# Fitting a nanobody to a DUF86 protein

The surface covered by this nanobody runs from a polar stretch of helix, across a loop, to a largely hydrophobic patch between helices. It belongs to a DUF86 domain-containing protein from Phenylobacterium. All structures and binding changes here come from computation, and none from laboratory measurement.

Target sequence: MSSEGRGGRAATTRGALEAALRAGRRALQLVAADGMDSYLVNEERQLAVERLLLRFGEALKAVPEDVLNAVDPAQDWIGPRRFRDLAAHWYTEGLDHRLIWRALRNELPQATNAIERFLQADEPSD

Starting nanobody: QVQLQESGGGLVQAGGSLRLSCAASGSIYGISRGGWYRQAPGKEREFVATISLSGLTSYADSVKGRFTISRDNAKNTVYLQMNSLKPEDTAVYYCAVYAFTPDTLVFAEQYWGQGTQVTVSS

The two are predicted to dock like this:
């Protein structure tokens, strides 16, 4: 029985979760000192957050649903995985960054914290 | 706007069964994840069960084998079948769902029901 396949899939899943965590943390860090009004007038920060949320969602697509369920069975993992497709719906008017701000304040911290706790629990212990 | 209507609670003898329902209505495209939580007097709210869009379920250890969560996507409704009820199951049961709405851009938004009392007498 080849162990490369299982080790590769496990490493790929962990790598995807680490990439999602990095993107999510970076997005939270970029707006850590902002209020909504300052964020809404900062186009460079908005564009950076958009890119990071895209990376967050794309990384989550590489994680099997049963693993995401184990990360947090009470979390919406579908919405962020669909971010690219949902954002394309708004391309003519531009993304509504009031909605993105609310996600950064209300949902993303919990999602990233859940990923972090899962990765720490998954590490080998001595 | 999304509203949740819970029903199915009540008083039942130990060993009995109840079926809770949580119907979502309003400006809703669908439920991403449904869930049930409960809070007994003097205790913190605790997780009971969740179900994903694809039907993947998770249960608290205290209810595994006795409770079954299910969903009807056409009715935007989540159910909790509670069998072999024990006095320890007595609590207010809350439905919580993540719902896709016209304003969904990143995360589906979470909505909570007002709770329904379940009382299990010995």
């Amino acid at each position: 029985m080849s162990s490369e396949g299982r080790g590769g899939r496990a490493a790929t899943t962990r790598g995807a979760l680490e990439a999602a965590l990095r993107a999510g943390r970076r997005a939270l860090q970029l707006v850590a000192a902002d209020g909504m009004d300052s964020y809404l007038v900062n186009e460079e920060r908005q564009l950076a957050v958009e890119r990071l949320l895209l990376r967050f969602g794309e990384a989550l697509k590489a994680v099997p649903e049963d693993v995401l369920n184990a990360v947090d069975p009470a979390q919406d993992w579908i919405g962020p995985r669909r971010f690219r497709d949902l954002a394309a719906h708004w391309y003519t008017e531009g993304l509504d960054h009031r909605l993105i701000w609310r996600a950064l304040r209300n949902e993303l911290p919990q999602a990233t914290n859940a990923i972090e706790r899962f990765l720490q629990a998954d590490e080998p212990s001595d | 706007q999304v509203q949740l209507q819970e029903s199915g609670g009540g008083l039942v003898q130990a060993g009995g069964s109840l079926r809770l329902s949580c119907a979502a209505s309003g400006s809703i495209y669908g439920i991403s994840r449904g869930g049930w939580y409960r809070q007994a007097p003097g205790k913190e709210r605790e997780f009971v069960a969740t179900i994903s869009l694809s039907g993947l379920t998770s249960y608290a250890d205290s209810v595994k084998g006795r409770f079954t969560i299910s969903r009807d996507n056409a009715k935007n409704t989540v159910y909790l079948q509670m069998n072999s009820l024990k006095p320890e199951d007595t609590a207010v049961y809350y439905c919580a769902v993540y719902a896709f709405t016209p304003d969904t851009l990143v995360f589906a938004e979470q909505y909570w029901g007002q709770g329904t009392q379940v009382t299990v007498s010995s």

Numbering runs sequentially along each chain, without an antibody numbering scheme. Each step makes one substitution in the baseline, the best design so far, and is compared with it.

## 1. Position 105 in CDR3

Is L to P at position 105 likely to strengthen binding? No, it probably weakens it. The leucine rests against target F83, L95, L99 and I100, while proline keeps only L99 and I100. Its compact ring seems to cover too little of this hydrophobic patch, so leucine stays.

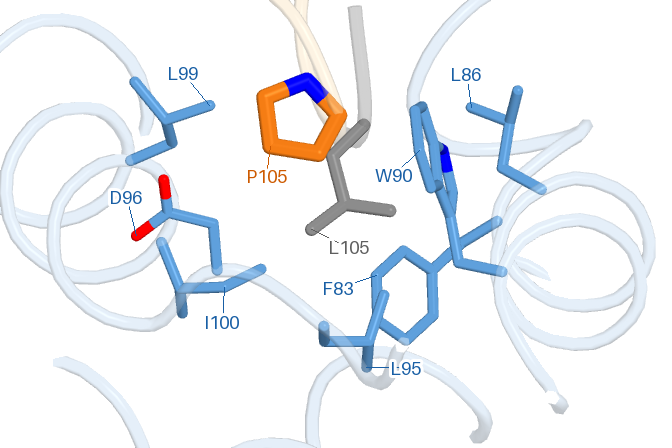
L to P at position 105 near target F83, L95, L99 and I100, with the old side chain gray, the new one orange and target residues blue. Each close-up shows one of several predicted models, with close polar atoms joined by dashes; a bond that most other predictions lack is treated as absent in the text.

## 2. Position 50 in CDR2

Would skipping T to V at position 50 mean missing a better binder? No, predicted binding falls sharply. Threonine touches target P73 and hydrogen bonds to its backbone, whereas the valine variant cannot be placed reliably on the target. Valine has nearly the same shape, which points to the missing hydroxyl as the cause.

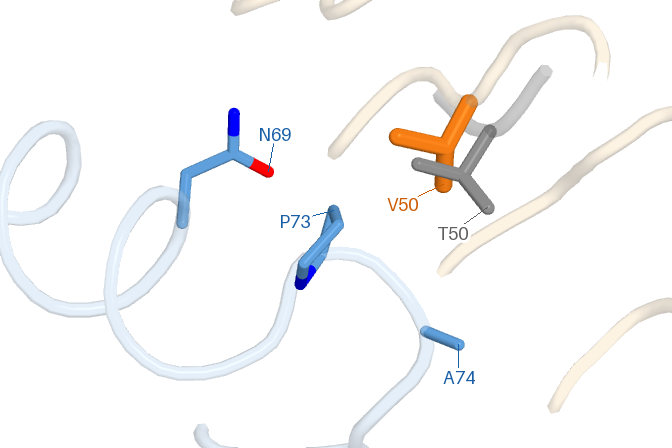
T to V at position 50, with target N69, P73 and A74.

## 3. Position 56 in CDR2

Should we expect L to F at position 56 to keep, gain or lose binding? It is likely to lose some. Leucine lies against target E65, D66 and N69. Phenylalanine gives up N69, and binder S58 also loses its hydrogen bond to that residue. The ring may disturb the fit along this helix, and we keep leucine.

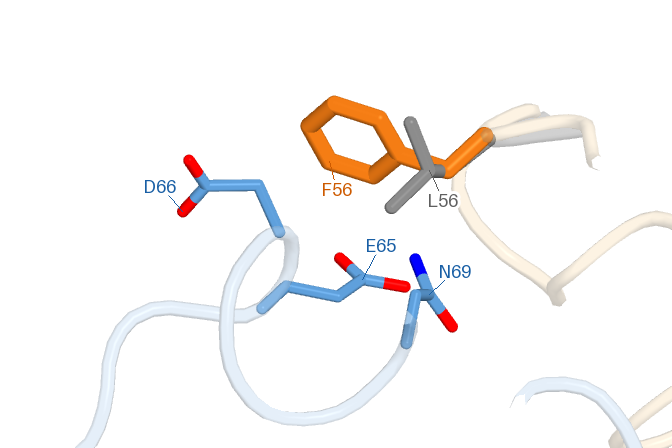
L to F at position 56, with target E65, D66 and N69.

## 4. Position 50 in CDR2

Is T to W at position 50 likely to improve binding? No, a large loss is predicted, with no dependable model of the complex. Tryptophan removes the hydroxyl that bonds to the backbone of target P73. Its bulk may add trouble, though valine fares badly without being bulky.

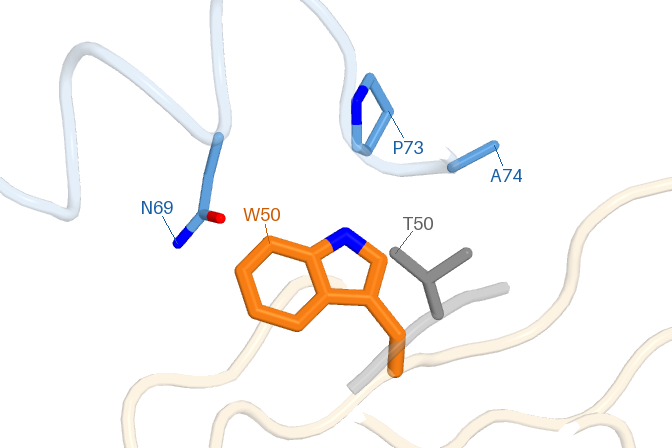
T to W at position 50, with target N69, P73 and A74.

## 5. Position 50 in CDR2

Would we overlook a better binder by dropping T to L at position 50? No, computed binding declines steeply, and the binding geometry is again uncertain. Hydrophobic replacements of different sizes all fare badly, suggesting that the bond to target P73 matters more than nonpolar contact. Threonine stays.

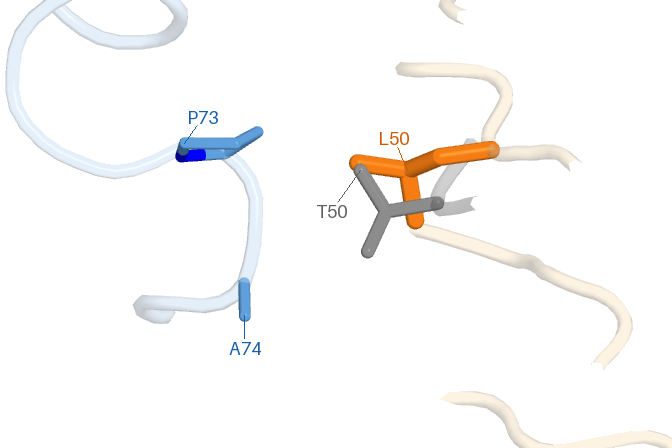
T to L at position 50, with target P73 and A74.

## 6. Position 32 in CDR1

What should S to F at position 32 do to binding? It is expected to weaken it greatly. Serine hydrogen bonds to target D76, and with phenylalanine no convincing complex emerges. The lost bond, a large ring crowding the loop, or both could be responsible. We keep serine.

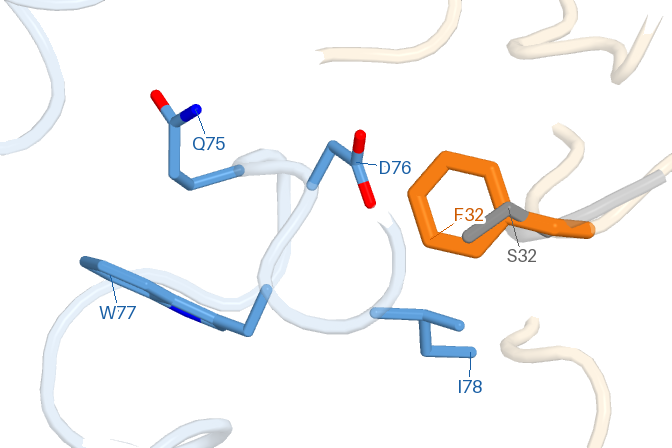
S to F at position 32, with target Q75, D76, W77 and I78.

## 7. Position 58 in CDR2

Is S to T at position 58 likely to strengthen binding? Yes, the prediction improves, and this becomes the baseline. Both residues hydrogen bond to target N69 and touch P73. Elsewhere, binder F107 gains contact with target F56, while binder T50 stops packing against P73. The added methyl may steady the hydroxyl, but the contacts offer no clear explanation.

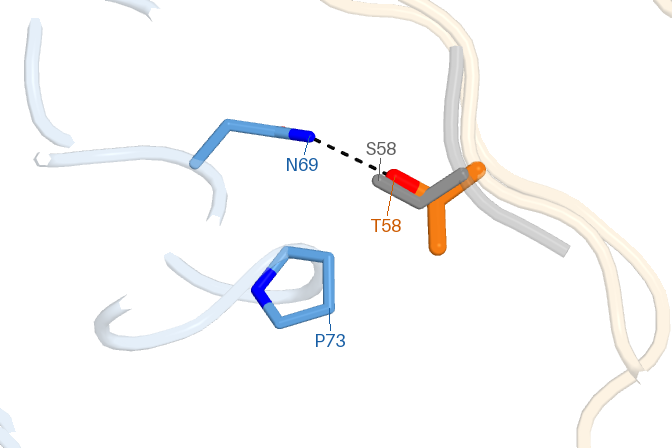
S to T at position 58, with target N69 and P73.

## 8. Position 106 in CDR3

Would leaving out V to F at position 106 cost us a better binder? No, modelled binding is far worse. Valine nestles among target P80, F83 and A103, but the phenylalanine variant has no trustworthy placement. The space probably cannot hold an aromatic ring, so valine stays.

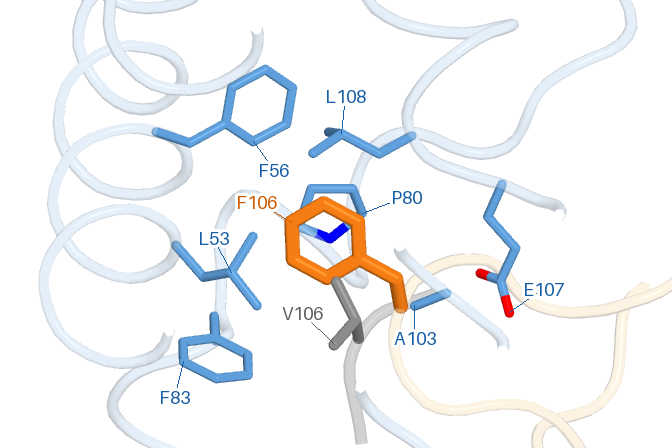
V to F at position 106, with target residues including P80, F83 and A103.

## 9. Position 105 in CDR3

With binder T58 in place, does L to P at position 105 keep, gain or lose binding? It likely loses binding again. Leucine now touches target L95, L99 and I100, and proline lets go of L95. Binder V106 also loses target P80, although binder T50 regains packing against P73. Both comparisons suggest that leucine's reach is worth keeping.

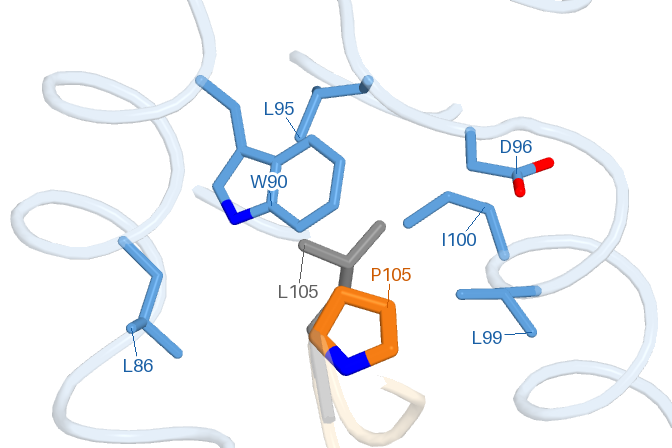
L to P at position 105, with target residues including L95, L99 and I100.

## 10. Position 29 in CDR1

Is Y to F at position 29 likely to help binding? No, it is probably neutral. Neither ring makes lasting contact with the target, so removing the hydroxyl plausibly costs little. The baseline keeps tyrosine.

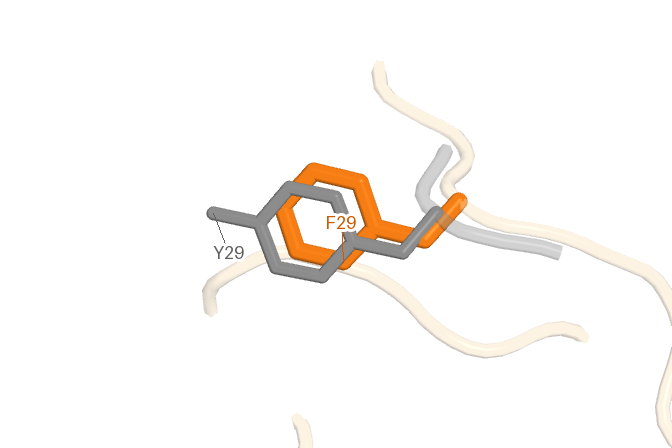
Y to F at position 29, with no target residue near enough to draw.

## 11. Position 110 in CDR3

Would skipping Q to V at position 110 mean missing a better binder? Yes, it is predicted to bind better, and we carry it forward. Neither side chain steadily touches the target. However, binder S32, T50 and F107 gain packing against target D76, P73 and Q75 respectively, while binder Y98 loses D76. The effect is presumably indirect, perhaps because valine favors an extended backbone at the base of CDR3.

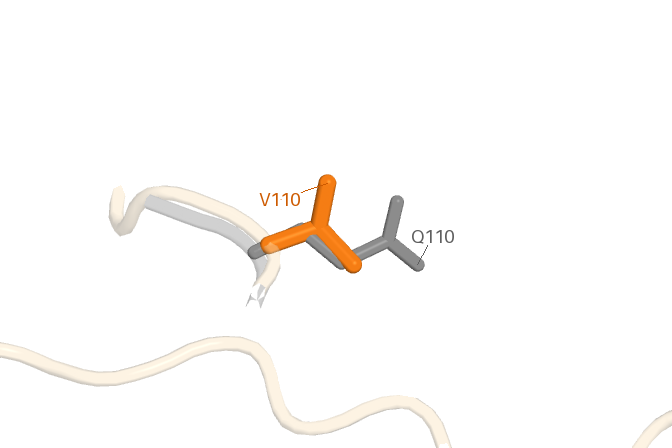
Q to V at position 110, with no target residue near enough to draw.

## 12. Position 33 in CDR1

How should binding respond to R to Y at position 33? A severe loss is expected. Arginine hydrogen bonds to target N69 and the backbone of P73 and Q75, while lying against P73 and A74. The tyrosine variant yields no reliable arrangement. Its rigid ring and lone hydroxyl probably cannot reproduce that network, so arginine stays.

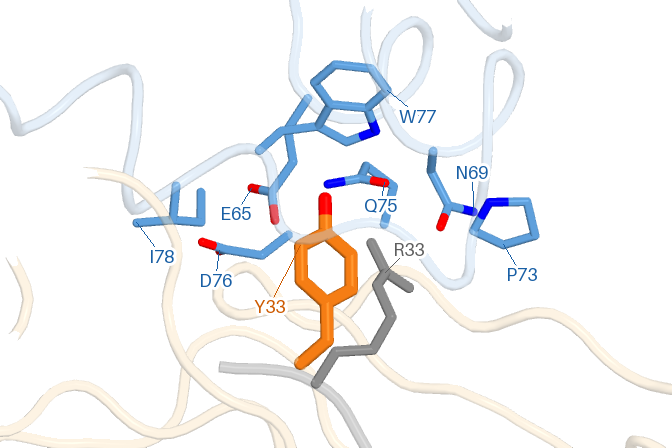
R to Y at position 33, with target residues including N69, P73 and Q75.

## 13. Position 109 in CDR3

Is E to T at position 109 likely to strengthen binding? No, the prediction is about the same. Glutamate forms a salt bridge with target R102 but also sits near the negative target E107. Threonine makes no persistent contact, so losing attraction and repulsion together may even out. We keep glutamate.

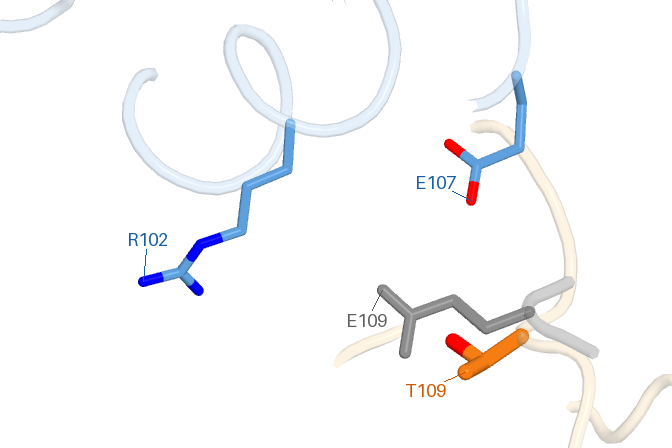
E to T at position 109, with target R102 and E107.

## 14. Position 98 in CDR3

Would dropping Y to R at position 98 forfeit a better binder? Yes, computed binding improves, making this the baseline. Tyrosine touches target A74 and hydrogen bonds to its backbone. Arginine keeps that bond, shifts its packing to target Q75 and D76, hydrogen bonds to Q75 and forms a salt bridge with E107. Binder F100 also gains contact with target D76, and binder E109 no longer sits close to target E107. A long, positive side chain appears to suit this acidic neighborhood.

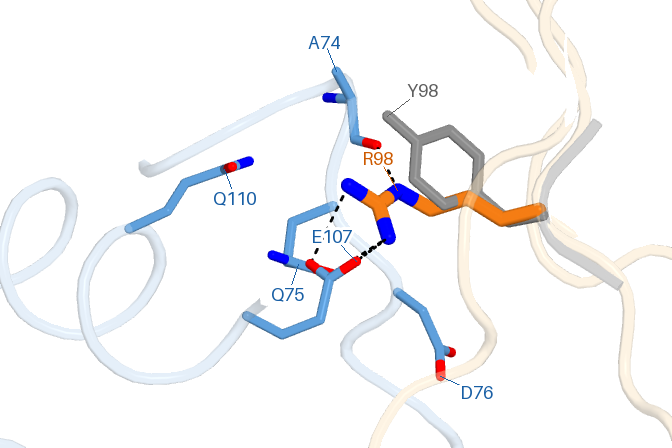
Y to R at position 98, with target residues including A74, Q75, D76 and E107.

## 15. Position 100 in CDR3

Is F to L at position 100 expected to keep, gain or lose binding? It is likely to keep it. Phenylalanine rests on target D76, I78 and R82, whereas leucine only grazes these and G79. Binder V106 picks up target L53, and binder E109 trades its salt bridge with target R102 for a hydrogen bond to N106. These shifts may offset the looser packing, or the ring may contribute little. Phenylalanine stays.

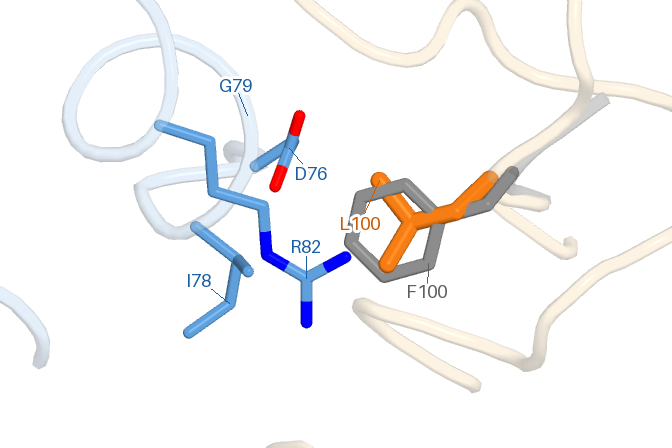
F to L at position 100, with target D76, I78, G79 and R82.

## What this target wants

The best design combines S to T at position 58, Q to V at position 110 and Y to R at position 98. It is predicted to bind far better than the start, with a confidently modelled interface.

Final nanobody: QVQLQESGGGLVQAGGSLRLSCAASGSIYGISRGGWYRQAPGKEREFVATISLSGLTTYADSVKGRFTISRDNAKNTVYLQMNSLKPEDTAVYYCAVRAFTPDTLVFAEVYWGQGTQVTVSS

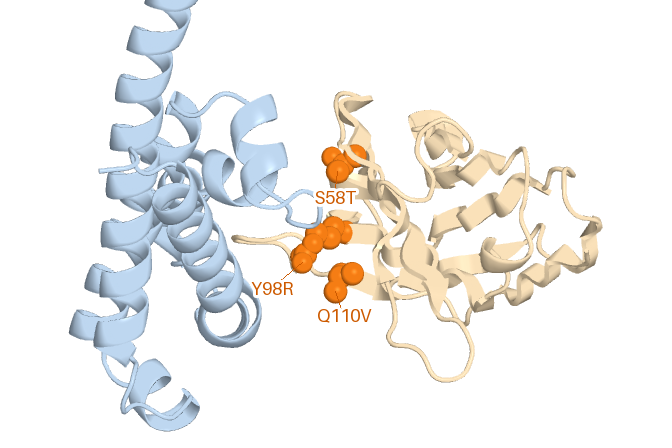
The final complex, with the target pale blue, the binder pale orange and side chains that differ from the start as orange spheres.

Along target N69 and the loop from P73 to D76, the predictions favor well-placed hydrogen bonding groups: binder S32, R33, T50 and T58, with R98 reaching across to target E107. Binder S52 and S54 bond to target E65, though neither is varied here.

On the hydrophobic patch, they favor side chains of fitting size: leucine at binder position 105 and valine at 106, beside the untested F107. Leucine also suits binder position 56, and valine at 110 seems to help indirectly. Binder positions 29, 100 and 109 tolerate the substitutions tried.

The predictions argue against hydrophobic replacements for binder T50, proline at 105, and the aromatic rings tried at 32, 33, 56 and 106.